A phenylalanine on a loop is the most distinctive residue of this binding site, which also takes in several glycines, a pair of helical leucines and a scattering of charges. The target is a DUF779 domain-containing protein from Bacillales, and the binder is a 122-residue nanobody. Every structure and effect on binding here is a model's prediction, presumably a reasonable guess, and none has been measured.

Target sequence: MVKRVEVTPEALQMIRFLKEKHGPIMFHQSGGCCEGSAPMCYKQGDFQVGSVDLLLETIDEDVPFYMHEALYRYNKHTQIIVDLIDGFGSGFSLESLEGKSFLSRSRMFTDEEYAEIKKSL

Starting nanobody: EVQLVESGGGLVQPGGSLRLSCAASGFTFSINAMAWYRQAPGKGRELVAGIMPTGSTLYADSVKGRFTISRDNAKNTLYLQMNSLRPEDTAVYYCAADTWDYSAGYKLGTYWGQGTLVTVSS

Predicted starting complex, target first:
Amino acid sequence: MVKRVEVTPEALQMIRFLKEKHGPIMFHQSGGCCEGSAPMCYKQGDFQVGSVDLLLETIDEDVPFYMHEALYRYNKHTQIIVDLIDGFGSGFSLESLEGKSFLSRSRMFTDEEYAEIKKSL
Amino acid sequence: EVQLVESGGGLVQPGGSLRLSCAASGFTFSINAMAWYRQAPGKGRELVAGIMPTGSTLYADSVKGRFTISRDNAKNTLYLQMNSLRPEDTAVYYCAADTWDYSAGYKLGTYWGQGTLVTVSS
């Protein structure tokens, strides 16, 4: 069963670590340029989810991933793959305290995958 | 345009204290996350402390209990109170802002100040 958001093993390990260290967490990815297009990881409650933010997926059973609707329009045919690299992050993305940075990679859904997934949004 | 101007750095003995300030302009200060980063010679830039519009704070493990981040929304100013300073705290300290276009509902990016040098040395 295809998902709109997948995570690499490295990203999943960091997600689980951050949940243990900080409690419930969430992701948000906006349509801004540069760093604004990266997925940001916050403690739940620290980012105010608005009517323009679509819930694309729940990672690891309890980590919601939101995407700004304007970005979704350009990415609705793609799967988001959250990966983790070394480096500094920005602002309040939680992995930055660990010297890491989440990023989104993407791939196109196949026609069959897209026919199935488009029913969910 | 966004401007962030740090001040308050200097030379201090181990065990001493400094208070850094960051004067912000060009964005709505009260609704944006703010942070302090630092970069020691020969090292990468690292997050030291952050503060959300909600008042929630985060600290690197190396500074917990010694450093306090705060903000004064009336003065558009971010602060970092640094106590019990150690030689390993020697670095250029940068103010950072995660700015947001709330009318369009998306993040504009992270803006950086020019930095203020803190030297902890006997």

Residues are numbered sequentially along each chain, without an antibody numbering scheme. At the start, that phenylalanine, target Phe92, rests against Ala33 in the binder's CDR1. CDR2 gathers around target Asp46, CDR3 runs along target Gly31 to Gly36, and the framework reaches target Lys21, Phe88 and Leu97. Each round edits the working design, the best variant so far, and is judged against it.

Round 1 tries Lys107Pro in CDR3. On this prediction, the edit would weaken binding. The lysine lies against target Gly36 and hydrogen-bonds to Ser90, whereas proline only touches target Ser30. Binder Thr110 also loses its hydrogen bonds to target Glu35, which suggests that the disturbance spreads along the loop. Lysine stays.

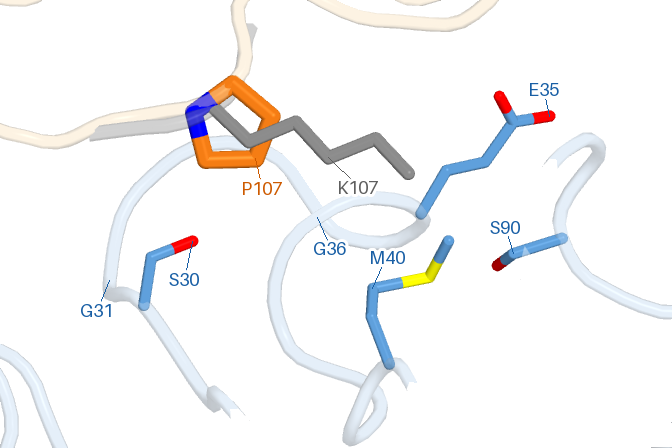
Lys107Pro near target Ser30, Gly36 and Ser90, with the old side chain in gray, the new one in orange and target residues in blue. These views use one predicted model apiece and draw its polar contacts as dashes; only those that persist from model to model count as bonds in the text.

Round 2 tries Lys107Glu, and the modelled complex appears less stable than with the working design. Glutamate hydrogen-bonds to target Ser30, and binder Tyr106 picks up target Cys33, but the lysine's contacts and the bonds from binder Thr110 to target Glu35 vanish again. A negative charge is plausibly unwelcome near that acid, and the edit is dropped.

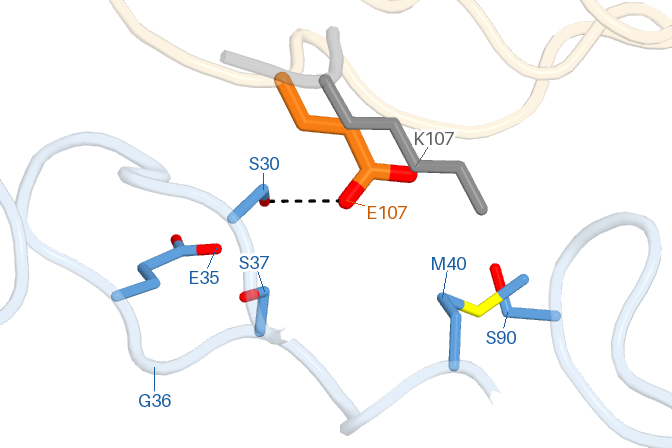
Lys107Glu with target Ser30, Glu35, Gly36 and Ser90.

Round 3 makes Asp98Tyr, also in CDR3, and predicted binding drops sharply. The aspartate only grazes target Met40, Gly91 and Phe92. With tyrosine, the model cannot place the binder reliably, so there are no new contacts to explain the loss. Aspartate stays.

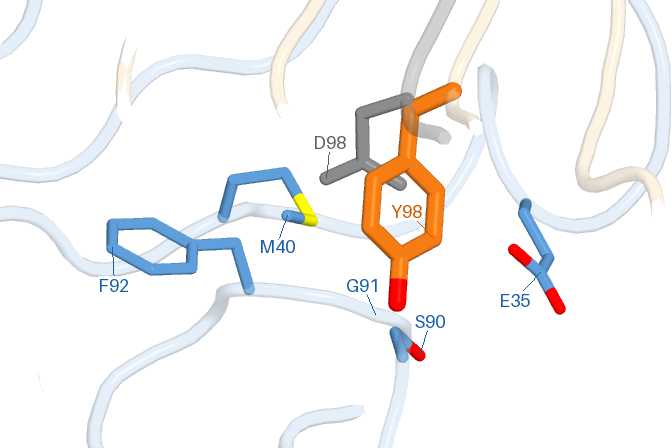
Asp98Tyr with target Met40, Gly91 and Phe92.

Round 4 turns to CDR2 with Gly50Trp + Ser56Glu, after which the binder likely binds far more loosely. The glycine sits just within reach of target Phe92, and the serine hydrogen-bonds to target Lys43 and Asp46. The edited binder finds no dependable position on the target. Tryptophan may be too bulky, or glutamate may repel Asp46, but the two effects cannot be separated. Neither edit is kept.

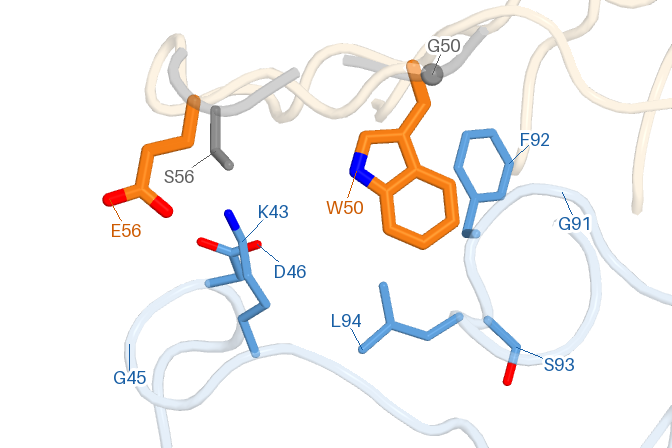
Gly50Trp + Ser56Glu with target Lys43, Asp46 and Phe92.

Round 5 puts Thr110Asn into CDR3, probably giving a weaker binder than the working design. Threonine holds target Glu35 through both backbone and side chain, while asparagine merely rests against target Ser90. Binder Gly105 gains a backbone hydrogen bond to target Ser30, but binder Lys107 leaves target Gly36. Letting go of Glu35 seems the main cost, and threonine stays.

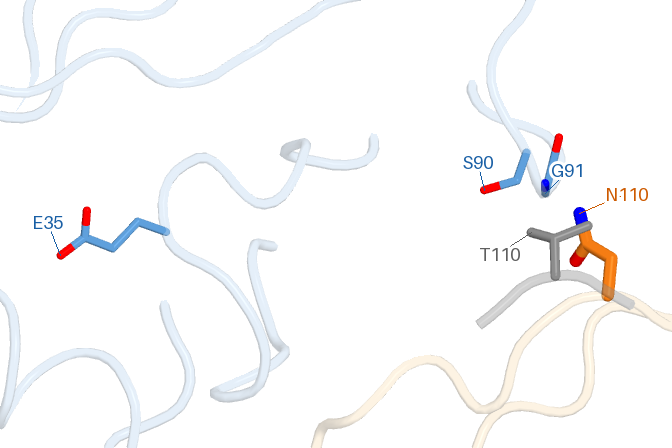
Thr110Asn with target Glu35, Ser90 and Gly91.

Round 6 swaps in Gly50Val, which is expected to leave the nanobody a stronger binder. Where glycine scarcely reaches target Phe92, valine packs against it. A compact hydrophobic side chain probably fills spare room beside the ring. The gain comes even though framework Arg45 loses target Phe88 and binder Asp61 ends up near the similarly charged target Glu98. Val50 joins the working design.

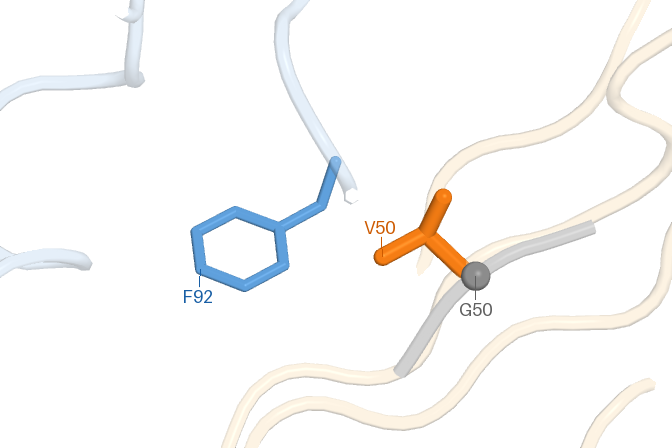
Gly50Val beside target Phe92.

Round 7 tries Asp98Phe + Gly109Glu in CDR3. As predicted here, the pair would make binding no different. Binder Asp98 by now lies against target Phe92, and phenylalanine keeps that contact and adds Gly91. Position 109 goes from brushing target Glu35 to having no lasting partner. Elsewhere, binder Ser56 gains target Lys43 and binder Leu108 gains Phe92, while CDR3 loses contacts with target His28, Gly32 and His68. These shifts may cancel, and the pair is set aside. Evidently an aromatic ring at 98 can fit in some settings.

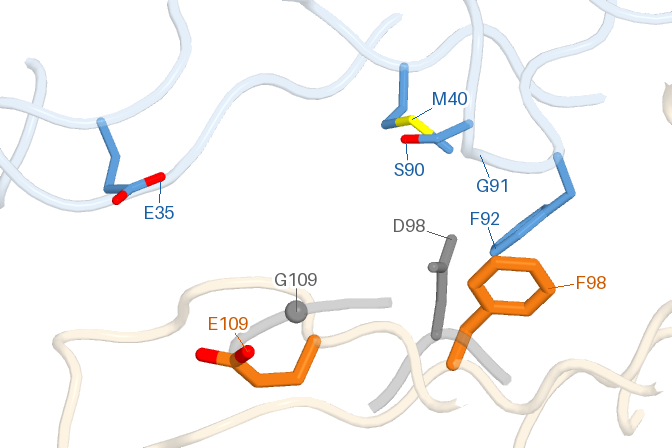
Asp98Phe + Gly109Glu with target Glu35, Gly91 and Phe92.

Round 8 brings Leu58Tyr to CDR2, and the computed complex appears more stable than with the working design. Leucine touches only target Leu94 at this stage. Tyrosine keeps that contact, extends to target His22, Lys43, Asp46 and Leu97, and hydrogen-bonds to Asp46. This patch is partly greasy and partly charged, so a ring with a polar tip plausibly suits it better than a plain hydrocarbon. Tyr58 is carried forward.

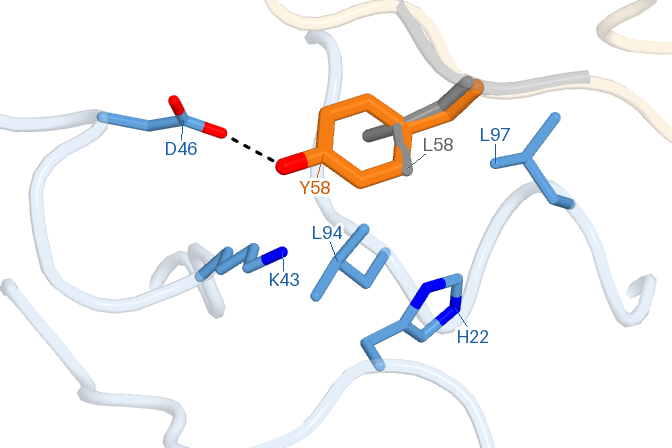
Leu58Tyr among target His22, Lys43, Asp46, Leu94 and Leu97.

Round 9 makes Ser56Thr in CDR2, and predicted binding stays level. Serine's hydrogen bond to target Asp46 gives way to a glancing touch. That bond may be dispensable because binder Thr54 and Tyr58 also engage the same aspartate. The working design keeps serine.

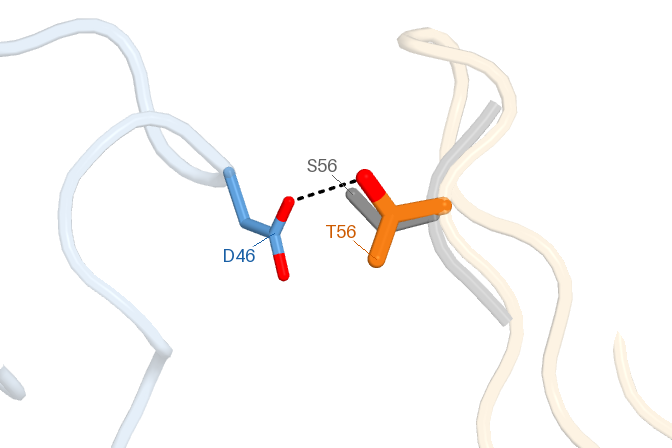
Ser56Thr beside target Asp46.

Round 10 tries Ala104Asp in CDR3, after which the binder likely binds as before. Alanine's faint contact with target His68 becomes a backbone hydrogen bond. The new carboxylate itself finds no partner, which may be why it adds nothing, and alanine stays.

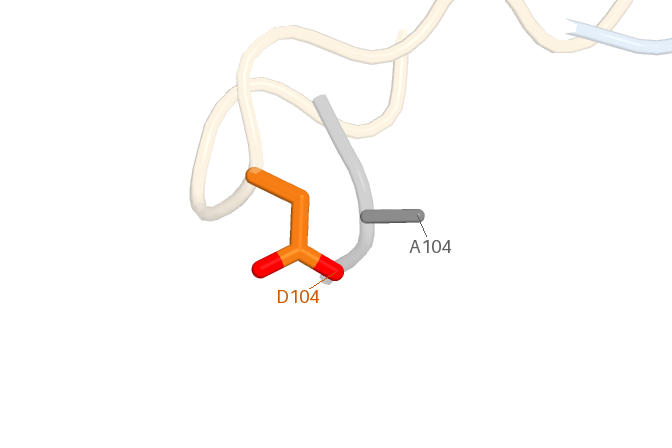
Ala104Asp, with no target residue near enough to be drawn.

Round 11 puts Thr54Arg into CDR2, and the result is probably no different a binder from the working design. Threonine touches and hydrogen-bonds to target Asp46, while arginine bonds to the backbone of target Gly45 and forms no salt bridge with the aspartate. It looks like an even trade, and threonine remains.

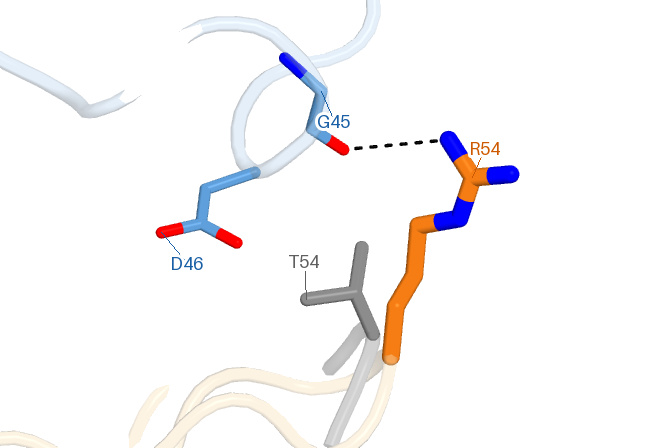
Thr54Arg with target Gly45 and Asp46.

Round 12 swaps Thr99Leu + Lys107Arg into CDR3, which is predicted to leave a stronger binder. Position 99 has no consistent target contact before or after. In the working design, Lys107 only skims its surroundings. Arginine forms a salt bridge with target Glu35, hydrogen-bonds to the backbones of target Glu35 and Ser90, lies against Gly36 and Met40, and bonds through its own backbone to target Ser30. Binder Thr110 gives up a bond to the backbone of target Gly91.

Arginine's broad guanidinium group can serve several acceptors at once, making it a plausible source of the gain, although neither edit is tested alone. Both are carried forward.

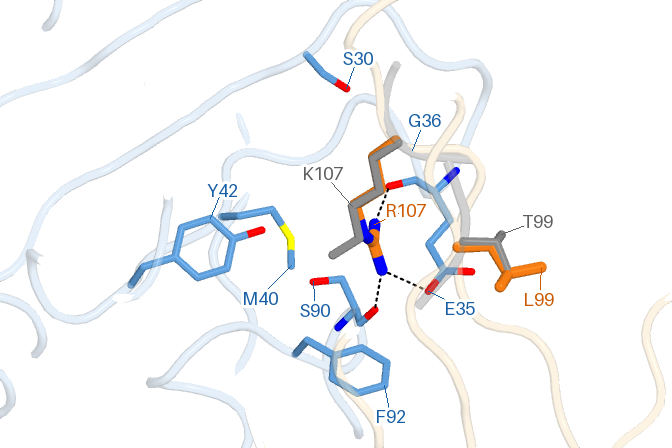
Thr99Leu + Lys107Arg with target Ser30, Glu35, Gly36, Met40 and Ser90.

Round 13 tries Tyr58Leu + Gly109Asp. By the model's estimate, the pair would weaken binding. Leucine retains target Leu94 and Leu97 but loses His22, Lys43 and Asp46, while the new aspartate brings negative charge close to target Glu35. CDR3 also sheds contacts with target Gly31 and Phe92. Round 8 suggests that the leucine is costly, and repulsion may add to that. Both edits are dropped.

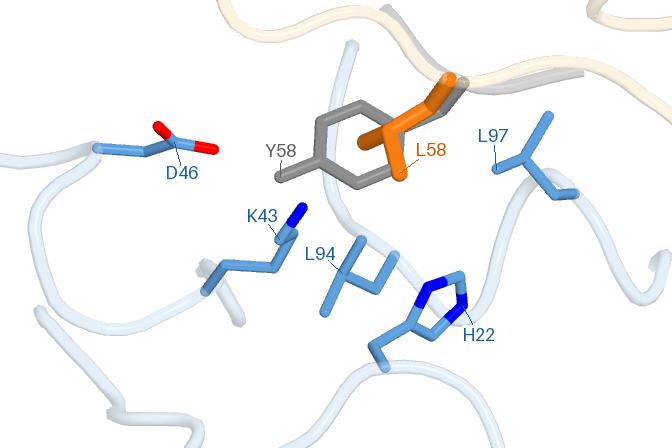
Tyr58Leu among target His22, Lys43, Asp46, Leu94 and Leu97.

Round 14 makes Asp98Glu + Gly109His, and the modelled complex appears less stable than with the working design. The longer acid stays against target Phe92, adds Gly91 and hydrogen-bonds to the Phe92 backbone. Histidine finds no steady partner where glycine brushed target Glu35 and Gly36. Binder Leu108 gains target Met40, but binder Ala104, Tyr106 and Arg107 lose contacts with target His68, Gly32 and Ser30, respectively. The local gains seem to come at the expense of the rest of CDR3, and neither edit is kept.

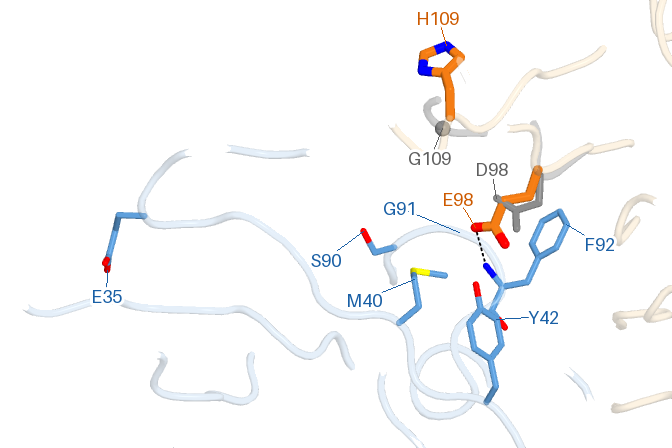
Asp98Glu + Gly109His with target Glu35, Met40, Gly91 and Phe92.

Round 15 tries Tyr58Asp, and computed binding holds level. Tyrosine's broad packing and hydrogen bond are replaced by a salt bridge to target Lys43, at the price of sitting near the negative target Asp46. Binder Ser56 also gains a hydrogen bond to Lys43. Engaging the charged side of this patch, which leucine does not do, may therefore matter more than bulk. The working design keeps tyrosine.

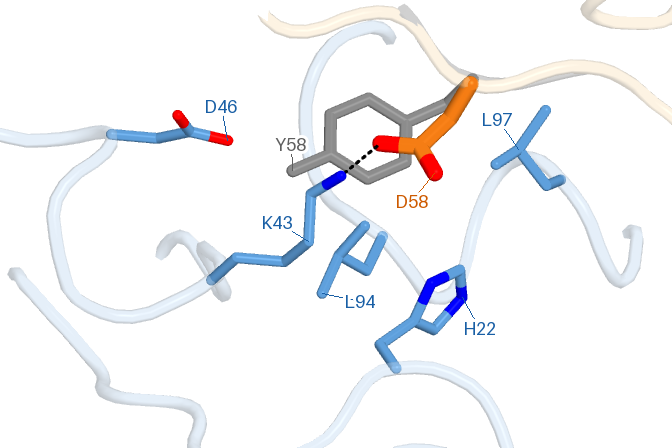
Tyr58Asp among target His22, Lys43, Asp46, Leu94 and Leu97.

The best design overall is the one from round 12, carrying Gly50Val + Leu58Tyr + Thr99Leu + Lys107Arg. It is predicted to bind far better than the start, with a confidently modelled interface.

Final nanobody: EVQLVESGGGLVQPGGSLRLSCAASGFTFSINAMAWYRQAPGKGRELVAVIMPTGSTYYADSVKGRFTISRDNAKNTLYLQMNSLRPEDTAVYYCAADLWDYSAGYRLGTYWGQGTLVTVSS

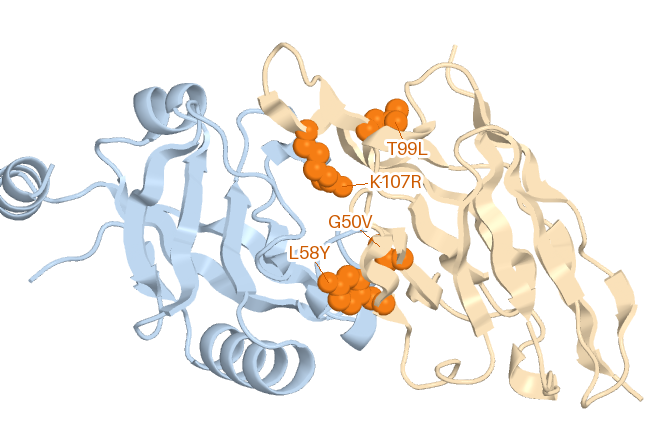
The whole final complex, with the target in pale blue, the binder in pale orange and the side chains that differ from the start as orange spheres.

The predictions favor a binder that holds three parts of this target. Around target Phe92, they favor close packing from small hydrophobic side chains, with binder Val50 joining Ala33 and Ala35. At target Lys43 and Asp46, they favor a residue at binder position 58 that can make polar contacts. Tyrosine does so while covering the nearby leucines, and aspartate does about as well. At target Glu35 and Ser90, they favor threonine at binder position 110 and a long, positive side chain at 107, best of all arginine as tested alongside Leu99.

Binder positions 54, 56 and 104 each accept the one replacement tried there alone, without benefit. The predictions argue against proline or glutamate at 107, asparagine at 110 and tyrosine at 98, and against the pairs Gly50Trp + Ser56Glu, Tyr58Leu + Gly109Asp and Asp98Glu + Gly109His. The most consistent warning concerns target Glu35: each edit that breaks its hydrogen bonds with binder Thr110 is predicted to weaken binding.